Tuning a nanobody against a glycogen-binding domain protein

The starting design is a 117-residue nanobody that sits across several strands of its target and the loops around them. The target is an AMP-activated protein kinase glycogen-binding domain-containing protein from Verrucomicrobiota, possibly just one domain of it. Every structure and binding outcome here is computed, not measured.

Target sequence: MKWNRLRRKNMKTKGEKVYTSFELKAPSAEEVMVCGDFTEWESKARRLRRLKSGLWKATLKLPRGDHQYRFKVDGMWLNDPSCSGQIDNGLGGLNSIVTVE

Starting nanobody: EVQLVESGGGLVQTGGSLRLSCTASGSTFSDHSTGWYRQVPGTQYELVAGISKSGRTFYEDSVKGRFTISRDNAKNTLYLQMNSLKPEDTGMYYCAGNFAPGGGQSWGQGTQVTVSS

This is the structural model for those sequences.
């Protein structure tokens, strides 16, 4: 985990995969999924695990670069509230953006 | 084409109640995951409450116990009963649902809720 901060100015290997954590506080939810370009959206969506605190978490190995995603909370879409980057998805909503460094 | 029309917003005092309604044309609420989002200008949309096609409900922690989502399949109408309103509940409320394949959403134009102290 400590090498997830290997970001430098002139990174050349954007295809290198790095462990990336996705977290959402949703103690009332029964199911939380992350759907993104890295899961082929809904087809391989990843289920998060609920911790005792009500925090939902998953760790995925992603290529370096920008990735778009949304959480699906009990069937409803939600952008990552901890993430300021968003882009119009052309489907009536927004995707969150994470930069994997 | 799905169209959603919200109503029931307005100005209310702290501790008051409002009931939001959303009627749909072009599709049915009972066949889709649908719900209510809210936005304070300059912030991200919050998912306030949702209801799955099987009837399972979800509530944001800050509204749980005060807000109730429901639907009337005969009237094709989605409701949000909002009780014990607080100033922090102020925002534009949108009815929305996953009516389109591929994760597409349809949204209404919104109805303003303003809670004064």
């Amino acid at each position: 985990m400590k090498w997830n901060r290997l970001r430098r100015k002139n990174m050349k290997t954007k295809g290198e995969k790095v462990y990336t954590s996705f977290e959402l506080k949703a103690p009332s939810a029964e199911e939380v999924m992350v759907c993104g370009d890295f899961t082929e959206w809904e087809s391989k969506a990843r289920r998060l695990r609920r911790l005792k605190s009500g925090l939902w978490k998953a760790t995925l190995k992603l290529p370096r670069g920008d990735h778009q995603y949304r959480f699906k909370v009990d069937g409803m879409w939600l952008n990552d509230p901890s993430c300021s980057g968003q882009i119009d998805n052309g489907l009536g909503g927004l995707n969150s953006i994470v930069t994997v460094e | 084409e799905v169209q959603l029309v919200e109503s029931g917003g307005g100005l209310v005092q702290t501790g008051g109640s409002l009931r939001l309604s959303c009627t749909a044309s072009g599709s049915t609420f009972s066949d889709h995951s649908t719900g209510w989002y809210r936005q304070v200008p300059g912030t991200q949309y919050e998912l306030v409450a949702g209801i799955s096609k099987s009837g399972r409900t979800f509530y944001e922690d800050s509204v749980k116990g005060r807000f109730t989502i429901s639907r009337d399949n005969a009237k094709n109408t989605l409701y949000l009963q909002m009780n014990s309103l607080k100033p922090e509940d102020t925002g534009m409320y949108y009815c929305a649902g996953n009516f389109a394949p591929g994760g597409g959403q349809s949204w209404g134009q919104g109805t303003q809720v303003t809670v004064s102290s």

Residues are numbered sequentially, without an antibody scheme. The nanobody's framework residues Tyr37 and Leu47 rest against target Met76, while its Asp61 meets target Pro27 and Ser28. Among its binding loops, CDR2 pairs Arg56 with target Glu30 and Asp74, and CDR3 runs along target Gly75, Trp77 and Leu91. Each trial modifies the parent, meaning the best design so far, and is compared with it.

1. F29I+S33P changes CDR1, where Phe29 has no steady target contact and Ser33 only grazes target Gly75 and Met76. Predicted affinity is essentially unchanged, so the parent stays. Pro33 settles against target Gly75 and Ile29 finds no partner, suggesting that this small added contact counts for little.

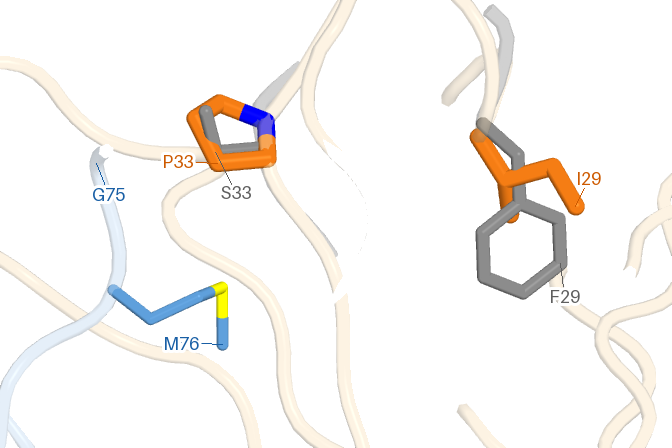
S33P and F29I near target Gly75 and Met76, with old side chains in gray, new ones in orange and target residues in blue. Here and below, any dashes link polar atoms that lie close in one sampled model; only those that persist from model to model count as bonds in the text.

2. G50L adds a side chain in CDR2, where Gly50 lightly brushes target Met76. The variant ranks lower and is dropped. Leu50 reaches target Val73 and Met76, but the nanobody shifts, gaining some hydrogen bonds while losing others and the salt bridge from its Arg56 to target Asp74. Leucine suits this greasy patch chemically, yet there is probably too little room for it.

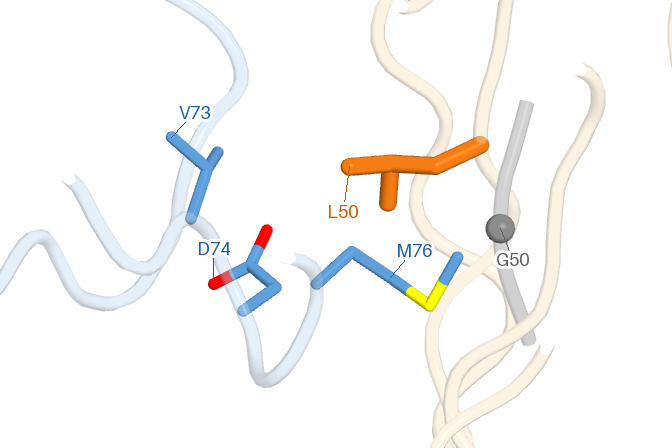
G50L beside target Val73, Asp74 and Met76.

3. F58H+G103P replaces Phe58, which lies against target Ala29 and Val73, and Gly103, whose backbone hydrogen-bonds to target Arg70 and Trp77. The pair is predicted to strengthen binding and becomes the parent. His58 hydrogen-bonds to target Asp74, which loses its salt bridge to binder Arg56. Pro103 nestles among target Trp41, Trp77 and Leu91, with backbone bonds to Arg70 and Asn89. Histidine offers a polar ring to an acid, while proline stacks well on aromatics and stiffens a loop, so either could explain the gain.

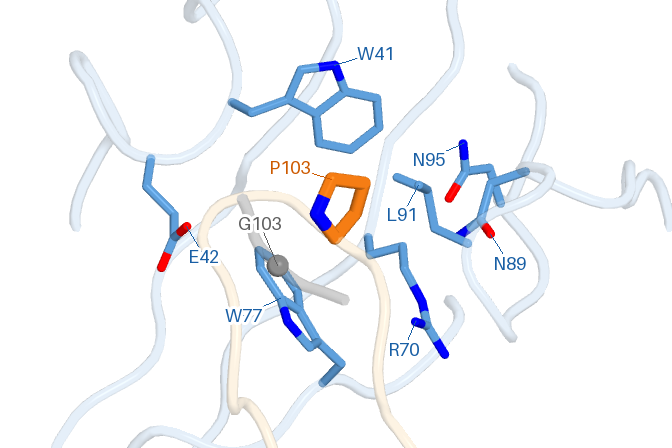
G103P with nearby target residues, including Trp41, Arg70, Trp77 and Leu91.

4. G50F+G102N replaces two binder glycines: Gly50, next to target Met76, and Gly102, whose backbone now bonds to target Glu42 and Trp77. Predicted affinity decreases sharply. Phe50 contacts target Val73 and Met76, and Asn102 engages Glu42 and Trp77, but binder Asp61 lets go of target Pro27 and Ser28. Added bulk at either site may disturb the fit farther away.

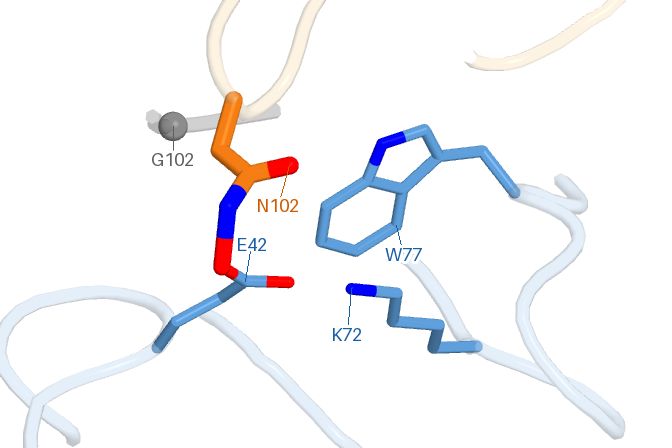
G102N with target Glu42, Lys72 and Trp77.

5. H58N+Q105N alters His58, the partner of target Ala29 and Asp74, and Gln105, which leans on target Trp77 and shares a backbone hydrogen bond with Leu91. The result scores far below the parent. The nanobody cannot be placed reliably, so there are no new contacts to interpret and neither substitution can be singled out.

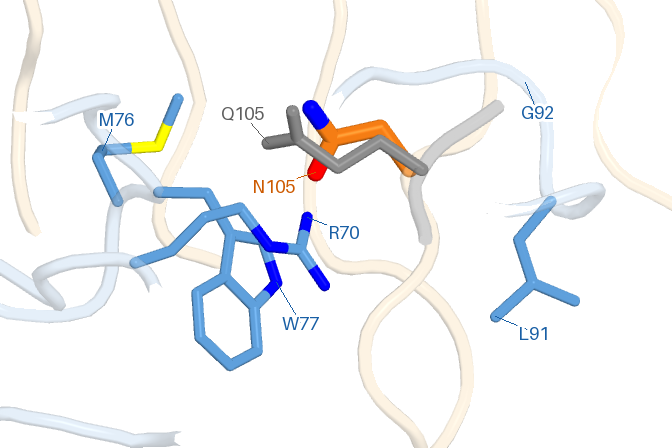
Q105N with target Arg70, Met76, Trp77, Leu91 and Gly92.

6. P103E+G104E puts two acids into CDR3, where Pro103 sits among target Trp41, Trp77 and Leu91, and Gly104 skims the same area. This variant ranks much lower. Glu104 forms a salt bridge with target Arg70, but Glu103 holds nothing steadily, and binder His58 loses target Asp74. A new charge pair seems a poor exchange for proline's fit against a nonpolar surface.

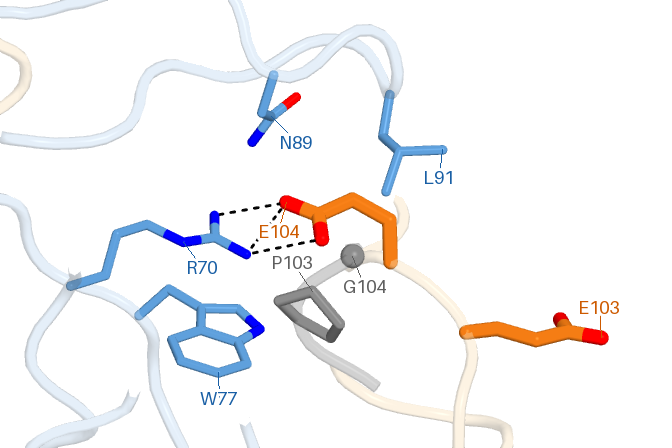
P103E and G104E near target Arg70, Trp77, Asn89 and Leu91, with the old binder overlaid on the new pose.

7. N98F swaps out the CDR3 asparagine that hydrogen-bonds to the backbone of target Gly75. The substitution is predicted to weaken binding greatly. No trustworthy arrangement of the complex emerges, but a phenylalanine side chain cannot make that bond and may also be too large for the site.

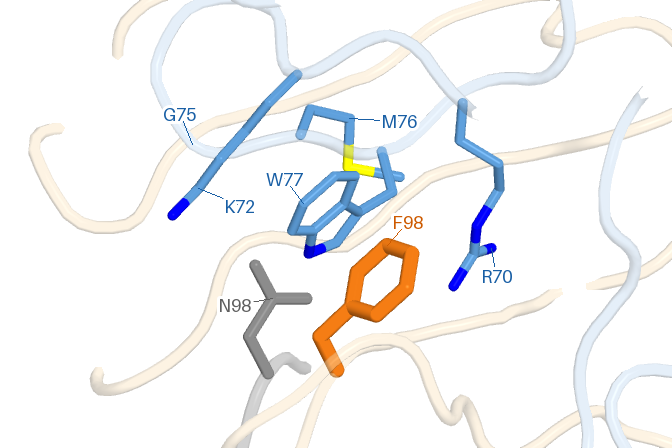
N98F with target Arg70, Lys72, Gly75, Met76 and Trp77.

8. A100K lengthens a CDR3 alanine that has no lasting contact with the target. Predicted affinity increases, and Lys100 joins His58 and Pro103 in the parent. The lysine lies against target Leu91 without forming a salt bridge, so its long carbon chain may be what helps. The gain comes despite lost backbone bonds from binder Gly102 and Pro103 to target Trp77 and Asn89, respectively.

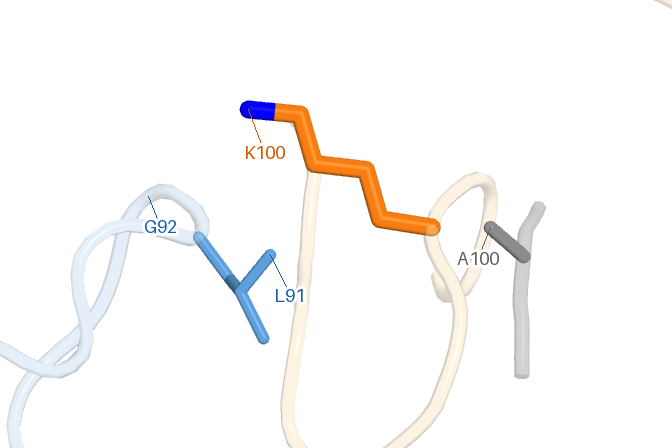
A100K beside target Leu91 and Gly92.

9. G50K+H58Y changes Gly50, close to target Met76, along with His58, bonded to target Asp74. The design falls far below the parent. Lys50 reaches target Met76 and the backbone of Trp77, but the nanobody moves and Tyr58 ends up on target Leu78. Binder Leu47 and Asp61 lose their hold on target Met76 and on Pro27 and Ser28, again consistent with crowding at position 50.

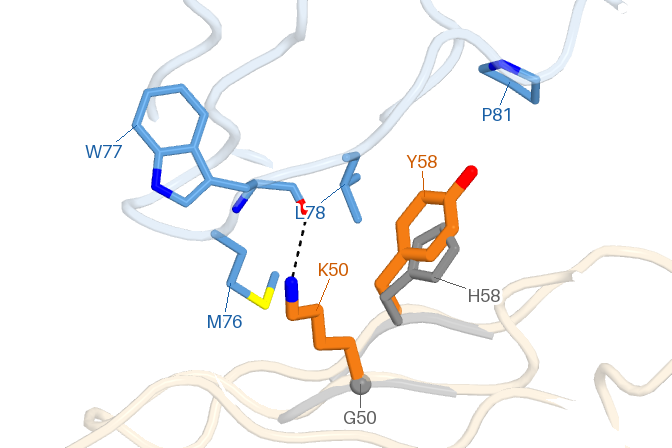
H58Y and G50K near target Met76, Trp77, Leu78 and Pro81, with the old binder overlaid on the new pose.

10. H58N+Q105F revisits His58, against target Ala29 and Asp74, and Gln105, against target Trp77 and Leu91. A large decrease in predicted affinity follows. Asn58 keeps the hydrogen bond to target Asp74 but lacks the ring's packing. Phe105 touches target Met76 and Trp77 without the backbone bond to Leu91, and binder Asp61 disengages. Any of these losses could contribute.

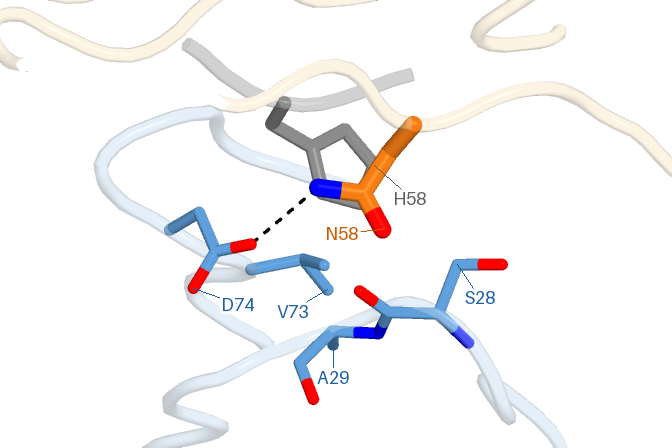
H58N with target Ser28, Ala29, Val73 and Asp74.

11. G102Y places a large ring at Gly102, which in this parent only brushes target Glu42 and Trp77. It ranks far lower. Tyr102 lies against target Trp41, Glu42 and Trp77, and binder Gln105 gains a bond to target Arg70, so the contacts do not explain the drop. Perhaps the loop needs a backbone shape that glycine adopts most easily.

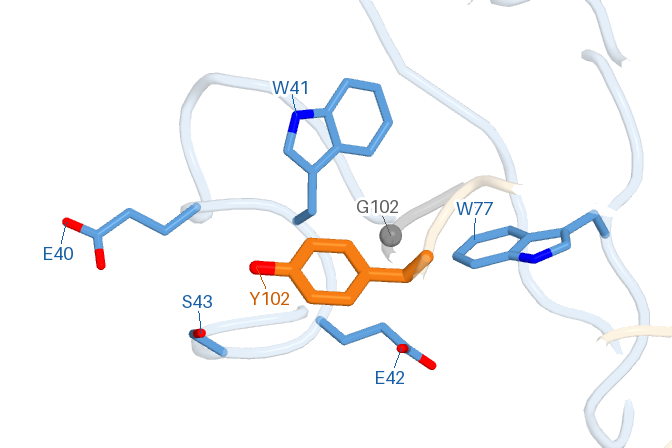
G102Y with nearby target residues, including Trp41, Glu42 and Trp77.

12. G35I+G104R enlarges Gly35, just within reach of target Met76, and Gly104, which grazes target Trp77 and Leu91. Together they are predicted to weaken binding severely. Ile35 meets target Leu78 and Arg104 meets Leu91, but the pose changes and binder Tyr37 and Leu47 both leave target Met76. The extra volume probably pushes the framework off its seat.

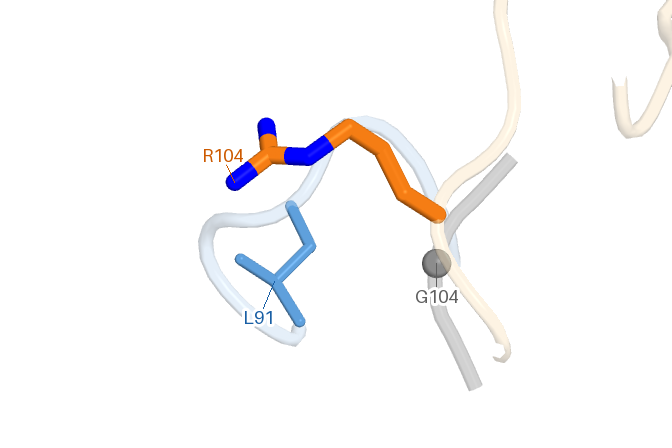
G104R beside target Leu91.

13. P101E+G102S alters two lightly engaged CDR3 residues, Pro101 near target Leu91 and Gly102 near target Glu42 and Trp77. The variant scores far below the parent. Neither new residue makes a steady contact, and binder Pro103 loses target Leu91. The original proline and glycine may matter mainly for shaping the loop.

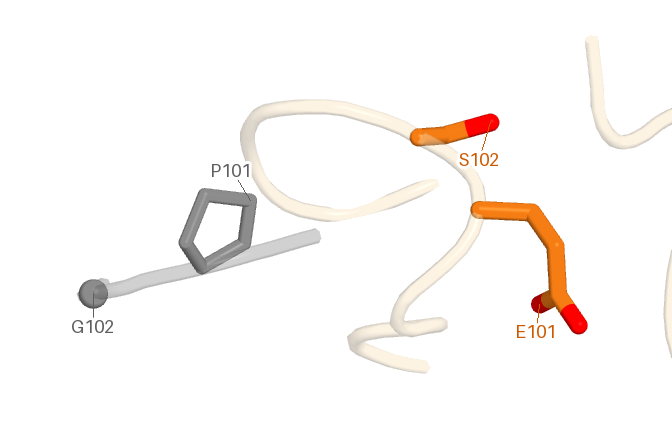
G102S and P101E, with the old binder overlaid on the new pose and no target residue close enough to draw.

14. S33G removes the small CDR1 side chain that skims target Gly75 and Met76. Predicted affinity decreases steeply. Gly33 skims the same residues and binder Gln105 gains a bond to target Arg70, so the contacts offer no explanation. Since proline was tolerated here in an earlier parent, added flexibility is a possible cause.

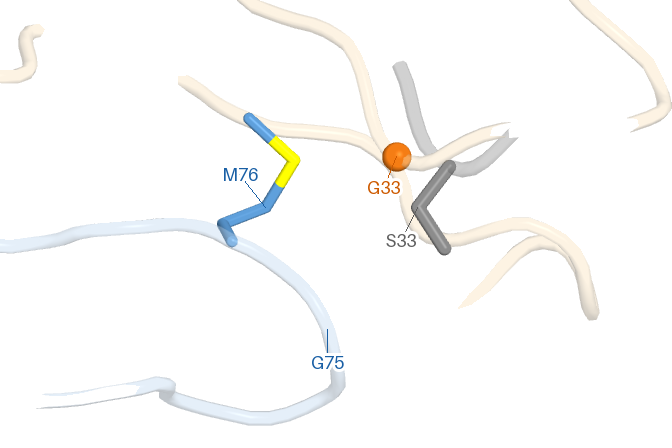
S33G near target Gly75 and Met76.

15. T34S+S52R changes Thr34, in marginal contact with target Met76, and Ser52, which has no stable partner. The design ranks higher, and both substitutions are carried forward. Arg52 forms a salt bridge with target Glu31 and rests against Asp74, while Ser34 stays peripheral. A long, positive side chain reaching this acidic patch is the likelier cause, though the pair does not isolate it.

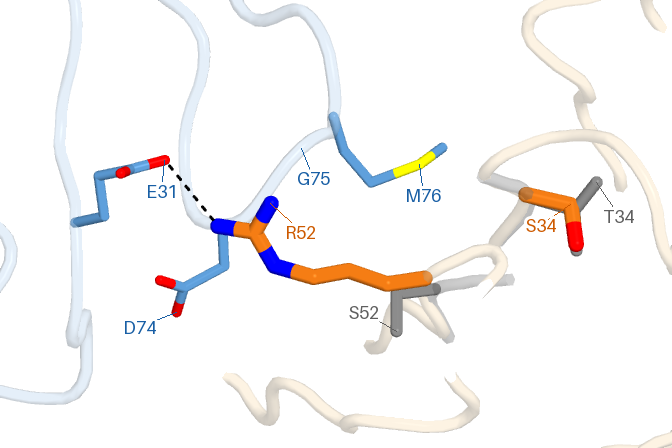
S52R and T34S with target Glu31, Asp74, Gly75 and Met76.

16. R52Y+H58R replaces Arg52, paired with target Glu31, and His58, against target Ala29 and Asp74. Binding is predicted to weaken greatly. Tyr52 bonds to the backbone of target Asp74 and Gly75, and Arg58 makes salt bridges with Glu30 and Asp74. Their links to target Glu31 and Ala29 are gone, suggesting that the placement of the positive charge matters.

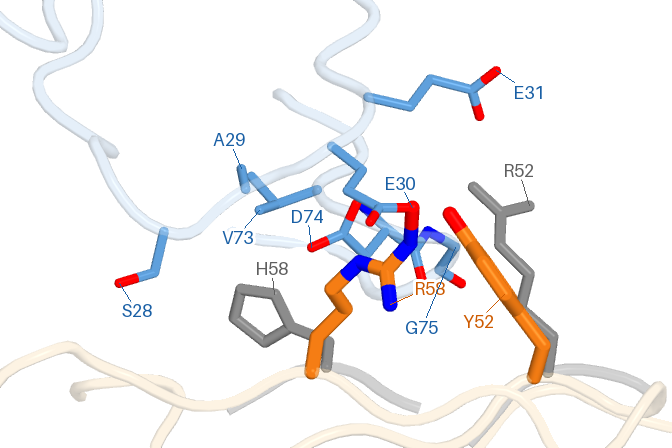
H58R and R52Y with nearby target residues, including Ala29, Glu30, Glu31 and Asp74.

17. D31T+S34T changes binder Asp31, which holds no steady contact, and restores threonine at position 34, on the fringe of target Met76. The variant ranks about level with the parent, which is kept. Thr31 finds no partner and Thr34 remains marginal, supporting the idea that Arg52 supplied the gain in trial 15.

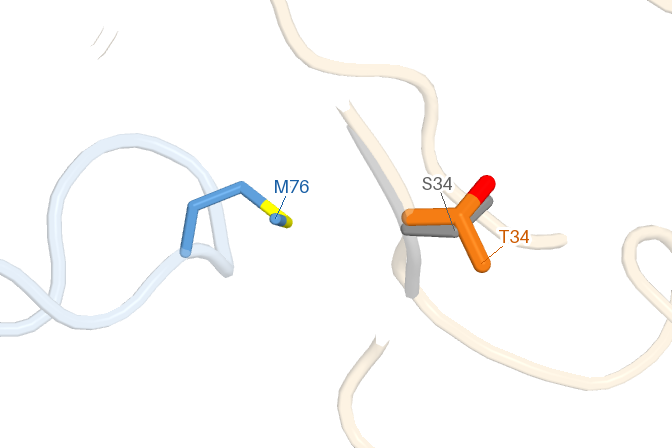
S34T near target Met76.

The best design comes from trial 15 and carries T34S+S52R+F58H+A100K+G103P. It ranks far above the start, with a confidently predicted interface.

Final nanobody: EVQLVESGGGLVQTGGSLRLSCTASGSTFSDHSSGWYRQVPGTQYELVAGIRKSGRTHYEDSVKGRFTISRDNAKNTLYLQMNSLKPEDTGMYYCAGNFKPGPGQSWGQGTQVTVSS

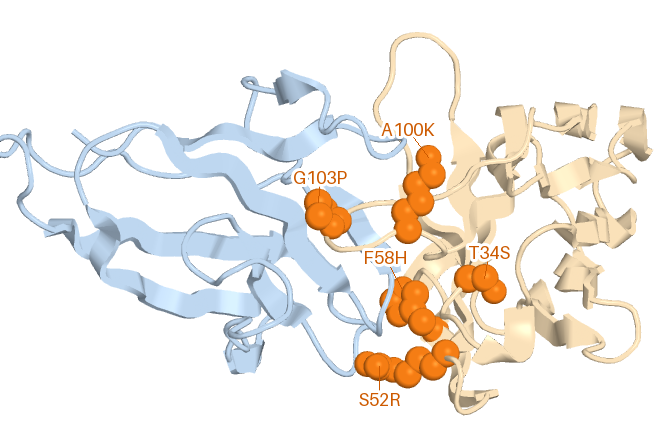
The final complex, with the target in pale blue, the binder in pale orange and side chains that differ from the start as orange spheres.

The predictions favor a binder that keeps the hydrophobic framework residues Tyr37 and Leu47 on target Met76. Hydrogen bonds surround this seat, from binder Asp61, Asn98, Gln105 and Trp107 to target Ser28, Gly75, Leu91 and Gly92, respectively. The target's acidic patch is best met by long positive side chains and a polar ring: Arg52 for Glu31, Arg56 for Glu30 and His58 for Asp74. In CDR3, the favored arrangement sets a compact Pro103 against target Trp41, Trp77 and Leu91, with the long Lys100 also reaching that leucine.

The predictions disfavor bulk at binder Gly50 and Gly102, phenylalanine at 98 and glycine at 33. Replacing binder Gly35, Pro101 or Gly104 also looks risky, though each was changed only in a pair. Across these models, new contacts tend to help when they leave the existing pose intact, and small residues with little direct contact may be what allows that pose.